# Substitutions in an antibody Fv against adenine phosphoribosyltransferase

The target is adenine phosphoribosyltransferase from a marine sediment metagenome.

Target sequence, possibly a single domain: MLLKGEKVLLFDDLLATGGTAKAAVNLIEKAGGIVKGIAFVIELTGSLNGRKKLKDYKVISLLEIPVEE

Starting Fv, numbered sequentially along each chain: VH: QVQLQQSGAELVKPGASVKISCKASGYTFTYPVTNWVKQRPGKGLEWIGQILHAKDLTNYNGKFKGKATLTADKSSSTAYMQFSSLTSEDSAVYFCARLALIGLELSAYWGQGTTLTVSS VL: DIQMTQTTSSLSASLGDRVSISCRASQDILDYLNWYQQKPDGTVKLLIHYADDLLSGVPSRFSGSGFGTDYSLTITNLEQEDIATYFCQQRYSLPRTFGAGTKLEIK

Folding the sequences together gives this model.
């Protein structure tokens, strides 16, 4: 519980559906933190659109990779 | 000051091979991804491919498969692009580019370009 | 391959003007679109990431807009340093593809 009013950058290796990142953001905000951005090494696109689940946040991805169903 | 430094201009004959380097200074990229771009006069920009250094994960534009080979030295954060079987159509300026996250801000860096001239 | 079309190859404007540069994709690219500036000396900068997200250090007179297949770069209060060629690029699929560029000149 160290995040009241704290600005947080969330970083992870992979954005697929966005569910895990959204859950982490929700937990940070419930603890009083402020999520300023979310960064990923790899973002899966094409048949996946996890970025849409995170549309209220600044999302940064270093490498976009399209995937098929 | 962050800078991508590319190797110098090359003048070579048809059929030769050349290797262009792209080295970062002033910043250590945590997960380097290097993109390579070709520009001929009046032809705009063509994406050649990209490499995620840590995993040697490469993606190529099909137009450059068999022509270009992308590699990286993970320890020095240096990327390389090697061309083989050069022709006059390969004469162009070649750029490397990388994204970085500095603080909470996305930053992008392009090398100065490397001019390759293939001439008889 | 996704084709990116910049129908205007060159554009003349006066200092202080507002200009817009269009870019159309051959399919929905879901805002995975970058804008680049290439100065006459050949140097290239990324201006806008993900359709409308301005990079740090880029003047606020630059802005991006659009969705789906139709995107625009707008420059307000045009300055001499804005003389350049502007390229859009999609990053939705492989290979990445660029528009042919729009050359901005000051008359």
């Amino acid at each position: 519980m160290l995040l009241k009013g704290e600005k947080v950058l969330l970083f992870d290796d992979l954005l697929a559906t966005g569910g895990t990142a959204k859950a982490a953001v929700n937990l940070i905000e419930k603890a009083g933190g402020i999520v300023k951005g979310i960064a990923f090494v790899i973002e899966l696109t094409g048949s996946l659109n996890g970025r849409k689940k995170l549309k209220d946040y600044k999302v940064i991805s270093l490498l976009e990779i399209p995937v098929e169903e | 000051q962050v800078q991508l430094q590319q190797s110098g201009a090359e003048l070579v004959k048809p059929g030769a091979s050349v290797k262009i380097s792209c080295k970062a200074s002033g910043y250590t990229f945590t997960y380097p991804v290097t993109n390579w771009v070709k520009q001929r006069p009046g032809k705009g920009l063509e994406w050649i491919g990209q490499i995620l250094h840590a995993k040697d994960l490469t993606n190529y534009n099909g137009k450059f498969k068999g022509k270009a080979t992308l590699t990286a030295d993970k320890s020095s954060s240096t990327a390389y692009m090697q061309f083989s079987s050069l022709t006059s159509e390969d004469s162009a300026v070649y750029f490397c580019a990388r994204l970085a996250l500095i603080g909470l801000e996305l930053s992008a860096y392009w090398g100065q370009g490397t001019t390759l001239t293939v001439s008889s | 391959d996704i084709q990116m079309t910049q129908t205007t190859s060159s554009l003349s404007a006066s200092l202080g003007d507002r200009v817009s540069i269009s870019c159309r994709a051959s399919q929905d690219i879901l805002d995975y679109l970058n804008w680049y500036q290439q100065k006459p000396d050949g140097t290239v900068k990324l201006l806008i990431h993900y359709a409308d997200d301005l990079l740090s250090g880029v003047p606020s007179r630059f802005s991006g807009s659009g969705f789906g297949t139709d995107y625009s770069l707008t420059i307000t209060n045009l300055e001499q340093e804005d003389i350049a060629t502007y390229f859009c690029q999609q990053r939705y699929s492989l290979p990445r593809t660029f528009g042919a560029g729009t050359k901005l000149e000051i008359k």

All structures and binding changes here come from computational predictions of each variant's interface, not from measurements.

## Heavy A54V + light R96H

Heavy A54 has no stable target contact, while light R96 hydrogen-bonds to the backbone of target E64. Replacing them with valine and histidine is predicted to be neutral, so the starting design remains the incumbent. Heavy V54 finds no partner and light H96 only grazes target E64, suggesting that the hydrogen bond is dispensable.

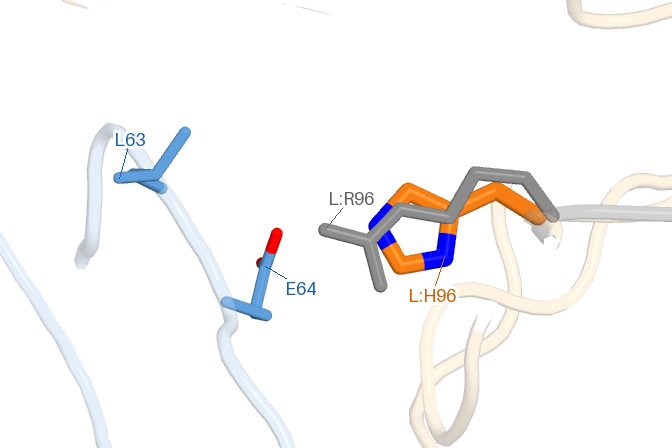
Light R96H near target L63 and E64, with the old side chain gray, the new one orange and target residues blue. In every panel, a dashed line is a polar contact in that particular model; a bond that most other predictions lack is treated as absent in the text.

## Light S93R + L94Y

In light CDR3, S93 brushes target P66 and L94 rests against it. With arginine and tyrosine in their places, the candidate ranks higher and becomes the incumbent. Light R93 forms a salt bridge with target E68, and light Y94 keeps the proline contact. Either the charge pair or the fit of an aromatic ring against proline could explain the gain.

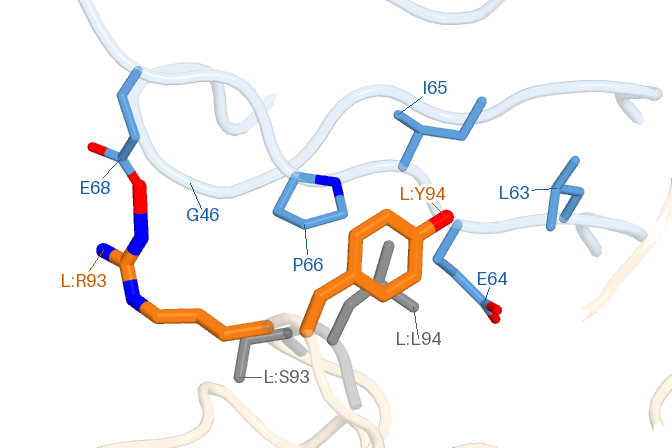
Light S93R + L94Y near target E64, P66 and E68.

## Heavy L99Y + L101I, light Y32W + Y92F

Heavy L99 contacts target L62, and heavy L101 meets target A39 and I60. Light Y32 and Y92 hydrogen-bond to target E43 and the G46 backbone, respectively. Predicted binding is much weaker with these four substitutions. Light W32 and F92 lose those bonds, heavy Y99 scarcely reaches target L62, and heavy I101 lies against target I60 and L62. The missing tyrosine hydroxyls may matter, but no substitution is isolated.

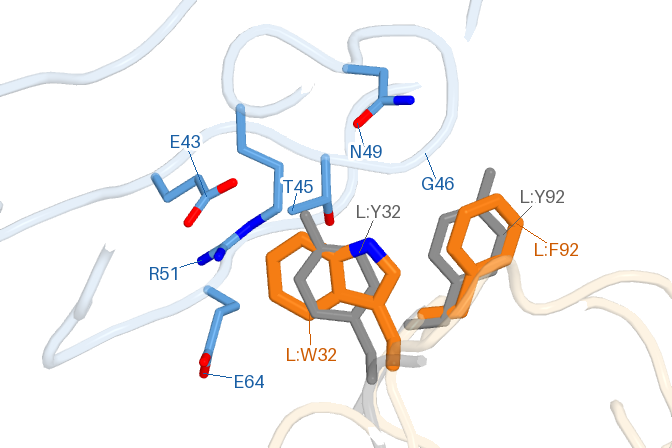
Light Y32W + Y92F near target E43, T45, G46 and R51.

## Light R91Y

Tyrosine replaces light R91, which forms a salt bridge with target E64. The candidate ranks level with the incumbent and is not kept. The ring lies against target E64, and light Y32 gains a hydrogen bond to target R51, which together may compensate for the lost charge pair.

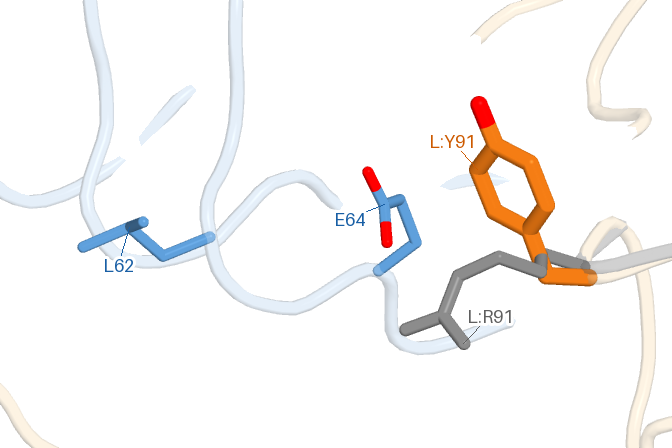
Light R91Y beside target L62 and E64.

## Heavy G103N + L104R, light R93E + R96S

Heavy G103 grazes target L9, while heavy L104 covers target L9, K36 and G37. Light R93 pairs with target E68, and light R96 bonds to the target E64 backbone. This candidate comes out far behind in the prediction. The pose shifts, and of the new residues only heavy R104 retains even a faint contact. Heavy L101 and L106 also leave target I60. Plausible contributors are a charge placed against nonpolar target L9 and an acid near target E68.

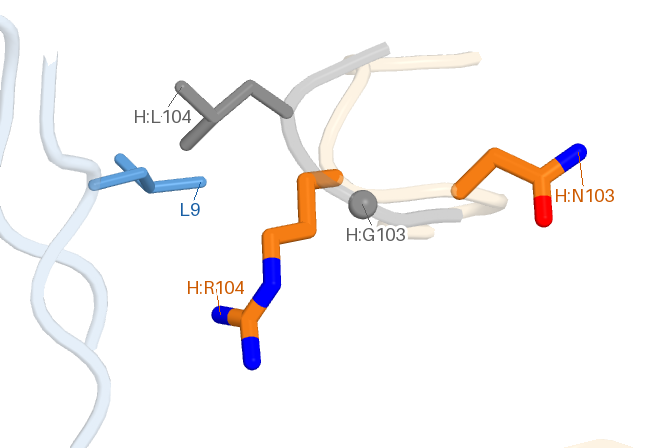
Heavy G103N + L104R near target L9, with the old binder superimposed on the new pose.

## Heavy L57I + L101Y + L106V, light Y92F

Heavy L57 skims target I65, heavy L101 and L106 share target I60, and light Y92 bonds to target T45 and G46. The combination is predicted to be strongly deleterious. Heavy Y101 actually adds contacts, including hydrogen bonds to the target F40 and I60 backbones, and heavy V106 still meets target I60. However, heavy I57 has no stable contact, heavy L104 loses target K36 and K58, and light F92 loses the target G46 bond. These losses may outweigh the additions.

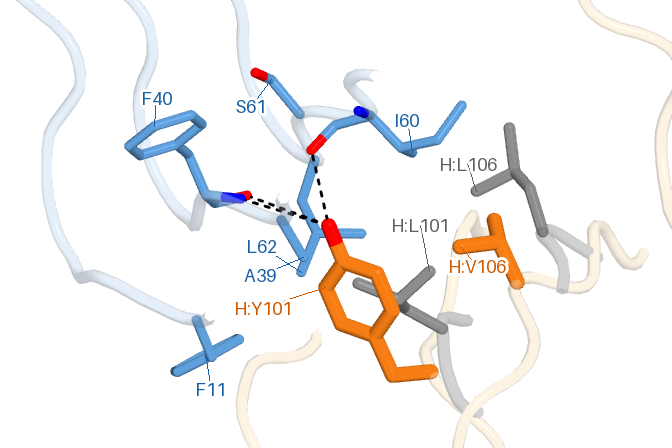
Heavy L101Y + L106V among target F11, A39, F40, I60 and L62.

## Heavy L104W

Tryptophan replaces heavy L104, which contacts target L9, K36 and G37 and bonds through its backbone to target K58. Predicted binding is essentially unchanged, and the incumbent stays. Heavy W104 keeps only target L9, so this hydrophobic contact may be the part that counts.

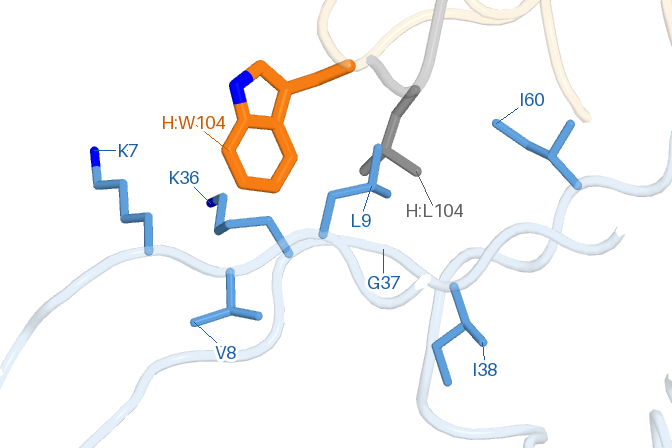
Heavy L104W near target L9, K36 and G37.

## Heavy Y31F + light R93S

Heavy Y31 lies against target F11 and V41, and light R93 pairs with target E68. The candidate with phenylalanine and serine ranks about the same and is set aside. Heavy F31 preserves the nonpolar contacts, so the hydroxyl appears unnecessary. Light S93 gives up the salt bridge, hinting that the earlier gain did not depend on it.

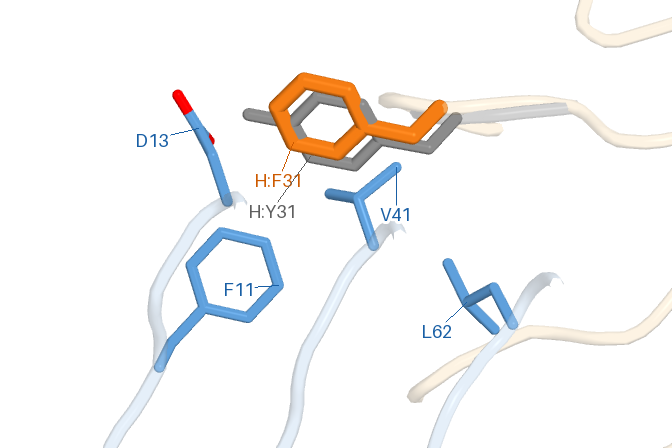
Heavy Y31F beside target F11 and V41.

## Light D53F + R91I

Light D53 only just reaches target K58, while light R91 pairs with target E64. With both made hydrophobic, predicted binding is weaker. Light F53 and I91 sit against these same partners but cannot balance their charges. Since light R91Y tolerates losing the salt bridge, the cost may come from isoleucine's branched, wholly nonpolar side chain, from light D53F, or from both.

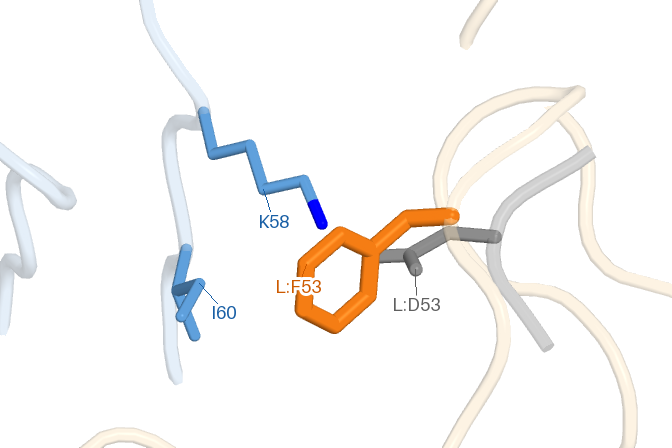
Light D53F near target K58 and I60.

## Heavy P32D + T34S, light R91H + Y94L

Heavy P32 and T34 have no stable target contacts; light R91 and Y94 meet target E64 and P66, respectively. The set is predicted to be neutral and is not carried forward. Heavy D32 brushes target L62, heavy S34 stays unengaged, light H91 hydrogen-bonds to target E64, and light L94 retains target P66. Leucine thus seems adequate here, although the other substitutions could mask a cost.

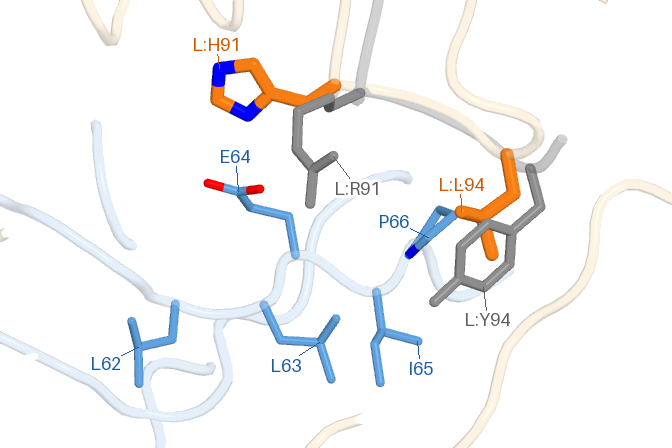
Light R91H + Y94L near target E64 and P66.

## Heavy P32A

Alanine replaces heavy P32, a CDR1 residue without a lasting target contact. The candidate comes out ahead in the prediction and becomes the incumbent. Heavy A32 itself only grazes target L62, but heavy V33 switches from target L63 to L62, heavy L106 gains target L62, and heavy L52 gains target L63. The benefit is probably indirect: removing proline may let the loops settle better on these leucines. The earlier aspartate's charge or accompanying substitutions may have offset this effect.

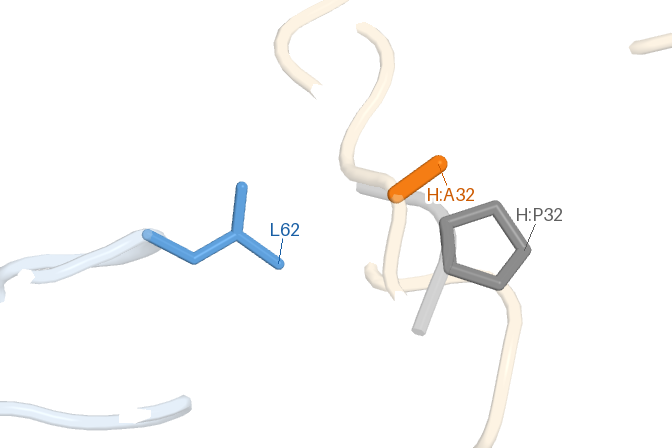
Heavy P32A beside target L62.

## Light L30F + Y92F

Phenylalanines replace light L30, which skims target N49, and light Y92, which lies over target T45 and G46. The candidate ranks lower. Light F30 remains peripheral, while light F92 keeps its packing but loses the hydrogen bond to the target G46 backbone. Every candidate carrying light Y92F falls behind, which implicates the hydroxyl, though the substitution is never tested alone.

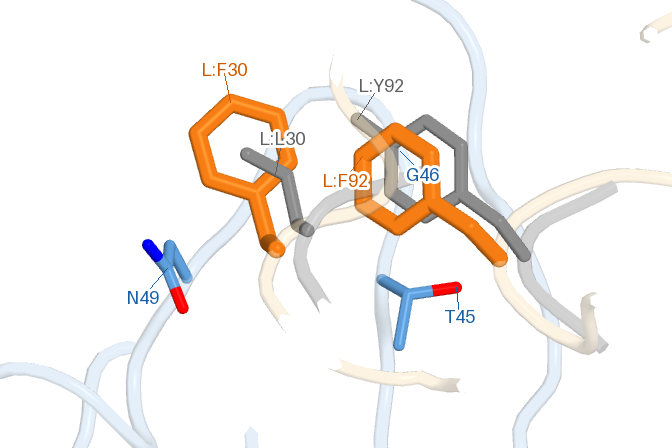
Light L30F + Y92F near target T45, G46 and N49.

## Light Y32K

Light Y32 hydrogen-bonds to target E43 and nestles against target E43, T45 and E64. Lysine here makes predicted binding much weaker. It forms a salt bridge with target E43 but also brings positive charge close to target R51. Repulsion and lost ring packing likely outweigh both that bridge and the new hydrogen bonds made by light Y50.

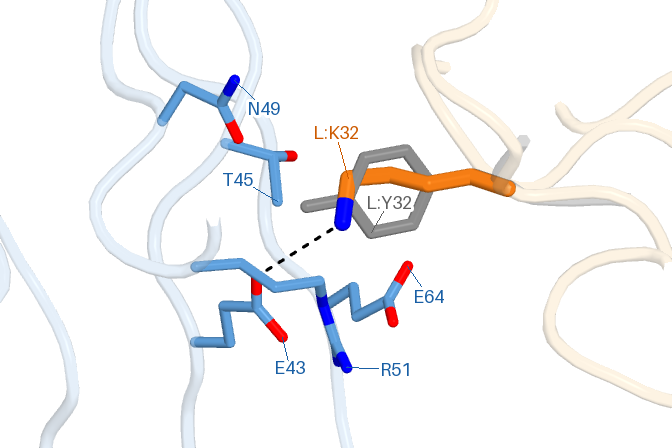
Light Y32K among target E43, T45, R51 and E64.

## Light Y94Q

Glutamine replaces light Y94, whose ring rests on target P66. The substitution is predicted to be deleterious. Light Q94 still meets the proline, so the contacts alone do not explain the loss. A flexible polar side chain may cover it less well than tyrosine or leucine.

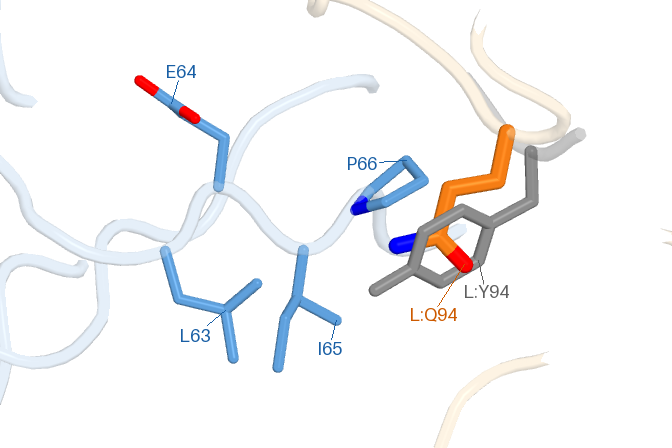
Light Y94Q near target I65 and P66.

## Heavy V33P + L52I + L99I + L104F

Heavy V33 contacts target L62, which heavy L99 also brushes. Heavy L52 meets target V41, I42 and L63, and heavy L104 meets target L9, G37 and I38. The candidate ranks far lower. The prediction cannot place it reliably on the target, so its contacts are unknown. Proline and the β-branched isoleucines might distort the loops, but this is conjecture.

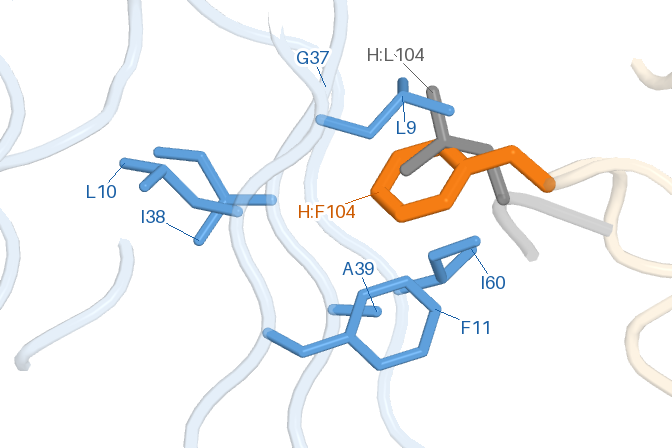
Heavy L104F with target L9, G37 and I38.

## Heavy L101A

Alanine shortens heavy L101, which sits against target A39 and L62. This candidate finishes far behind in the prediction. Heavy A101 only grazes target I60 and L62, and heavy L106 also loses target L62. Leucine probably fills a hydrophobic space that a methyl group cannot.

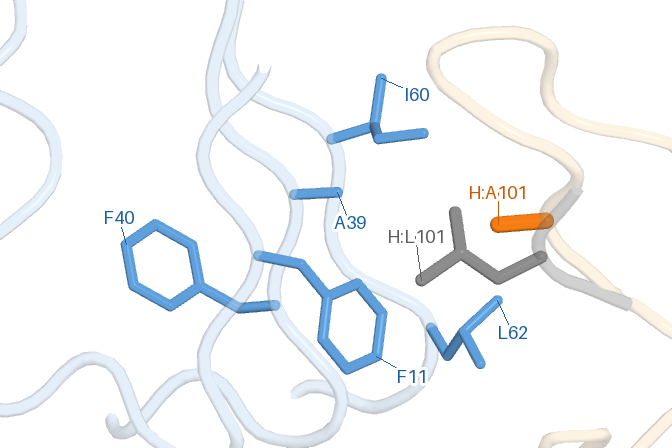
Heavy L101A among target F11, A39, I60 and L62.

## Heavy L57I + A100V, light L33F + R91Y

Heavy L57 skims target I42, L63 and I65, and heavy A100 brushes target L62. Light L33 has no stable contact, while light R91 pairs with target E64. Together the substitutions are predicted to be beneficial, and the candidate becomes the incumbent. Heavy I57 and V100 remain marginal, and light F33 stays unengaged. Light Y91 lies against target E64, and light Y32 gains a hydrogen bond to target R51. Both features also appear with the neutral light R91Y alone, so the gain may involve packing within the Fv.

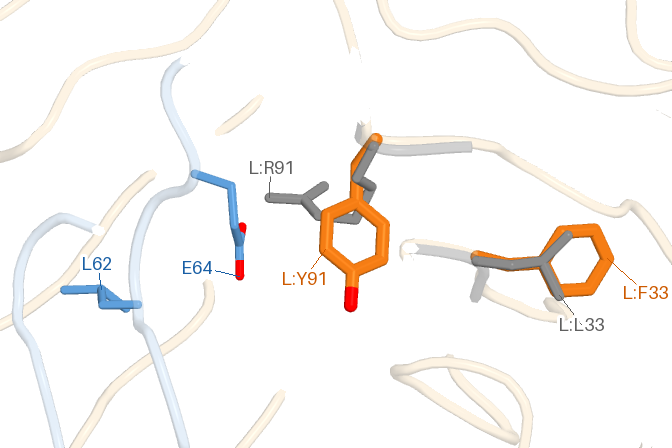
Light L33F + R91Y with target L62 and E64.

## Heavy A32L + light R93Q

Heavy A32 lightly touches target L62, and light R93 now only skims target G46 and P66. Leucine and glutamine leave predicted binding about the same, so the incumbent stands. Heavy L32 grazes target L62 and light Q93 grazes target P66; such peripheral contact likely explains the tolerance.

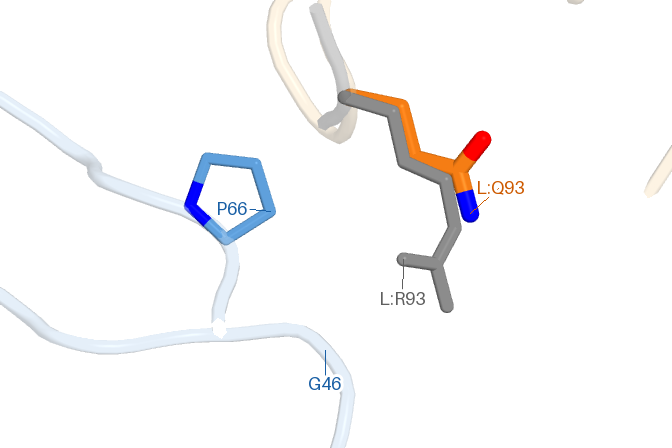
Light R93Q near target G46 and P66.

## Heavy P32A + L57I + A100V, light L33F + R91Y + S93R + L94Y

The best design overall carries these seven substitutions, ranks far higher than the start, and has a confidently predicted interface.

Final sequence: VH: QVQLQQSGAELVKPGASVKISCKASGYTFTYAVTNWVKQRPGKGLEWIGQILHAKDITNYNGKFKGKATLTADKSSSTAYMQFSSLTSEDSAVYFCARLVLIGLELSAYWGQGTTLTVSS VL: DIQMTQTTSSLSASLGDRVSISCRASQDILDYFNWYQQKPDGTVKLLIHYADDLLSGVPSRFSGSGFGTDYSLTITNLEQEDIATYFCQQYYRYPRTFGAGTKLEIK

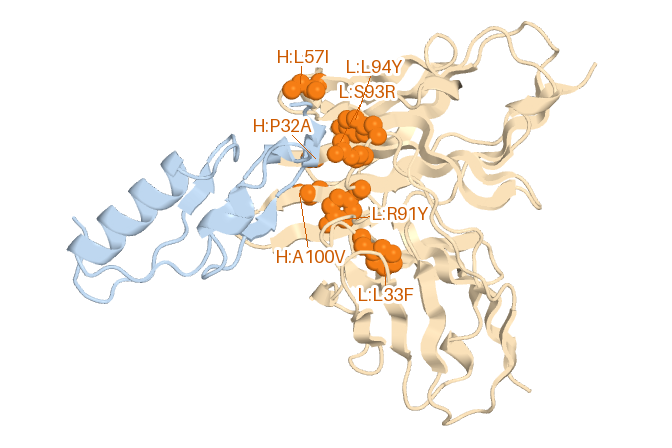
The final complex, with the target pale blue, the binder pale orange and the substituted side chains as orange spheres.

On the heavy chain, the predictions favor well-fitted hydrophobic side chains. Heavy L101, L104 and L106 cover a surface formed by target L9, F11, A39, I60 and L62, and heavy Y31, V33, Q50 and L52 extend the coverage to target V41, I42 and L63. Heavy 101 fares best as leucine, whereas heavy 104 also accepts tryptophan and heavy 31 phenylalanine. Alanine or leucine appears preferable to proline at heavy 32.

On the light chain, they favor tyrosines that combine packing with hydrogen bonding: light Y32 between target E43 and R51, and light Y92 over target T45 and G46. Light 94 suits tyrosine, or perhaps leucine, against target P66. Salt bridges from light 91 and 93 appear optional.

The predictions most clearly disfavor alanine at heavy 101, lysine at light 32 and glutamine at light 94. Combined substitutions also argue, less directly, against removing the light Y92 hydroxyl, placing a charge at heavy 104, or reshaping several hydrophobic heavy-chain contacts at once.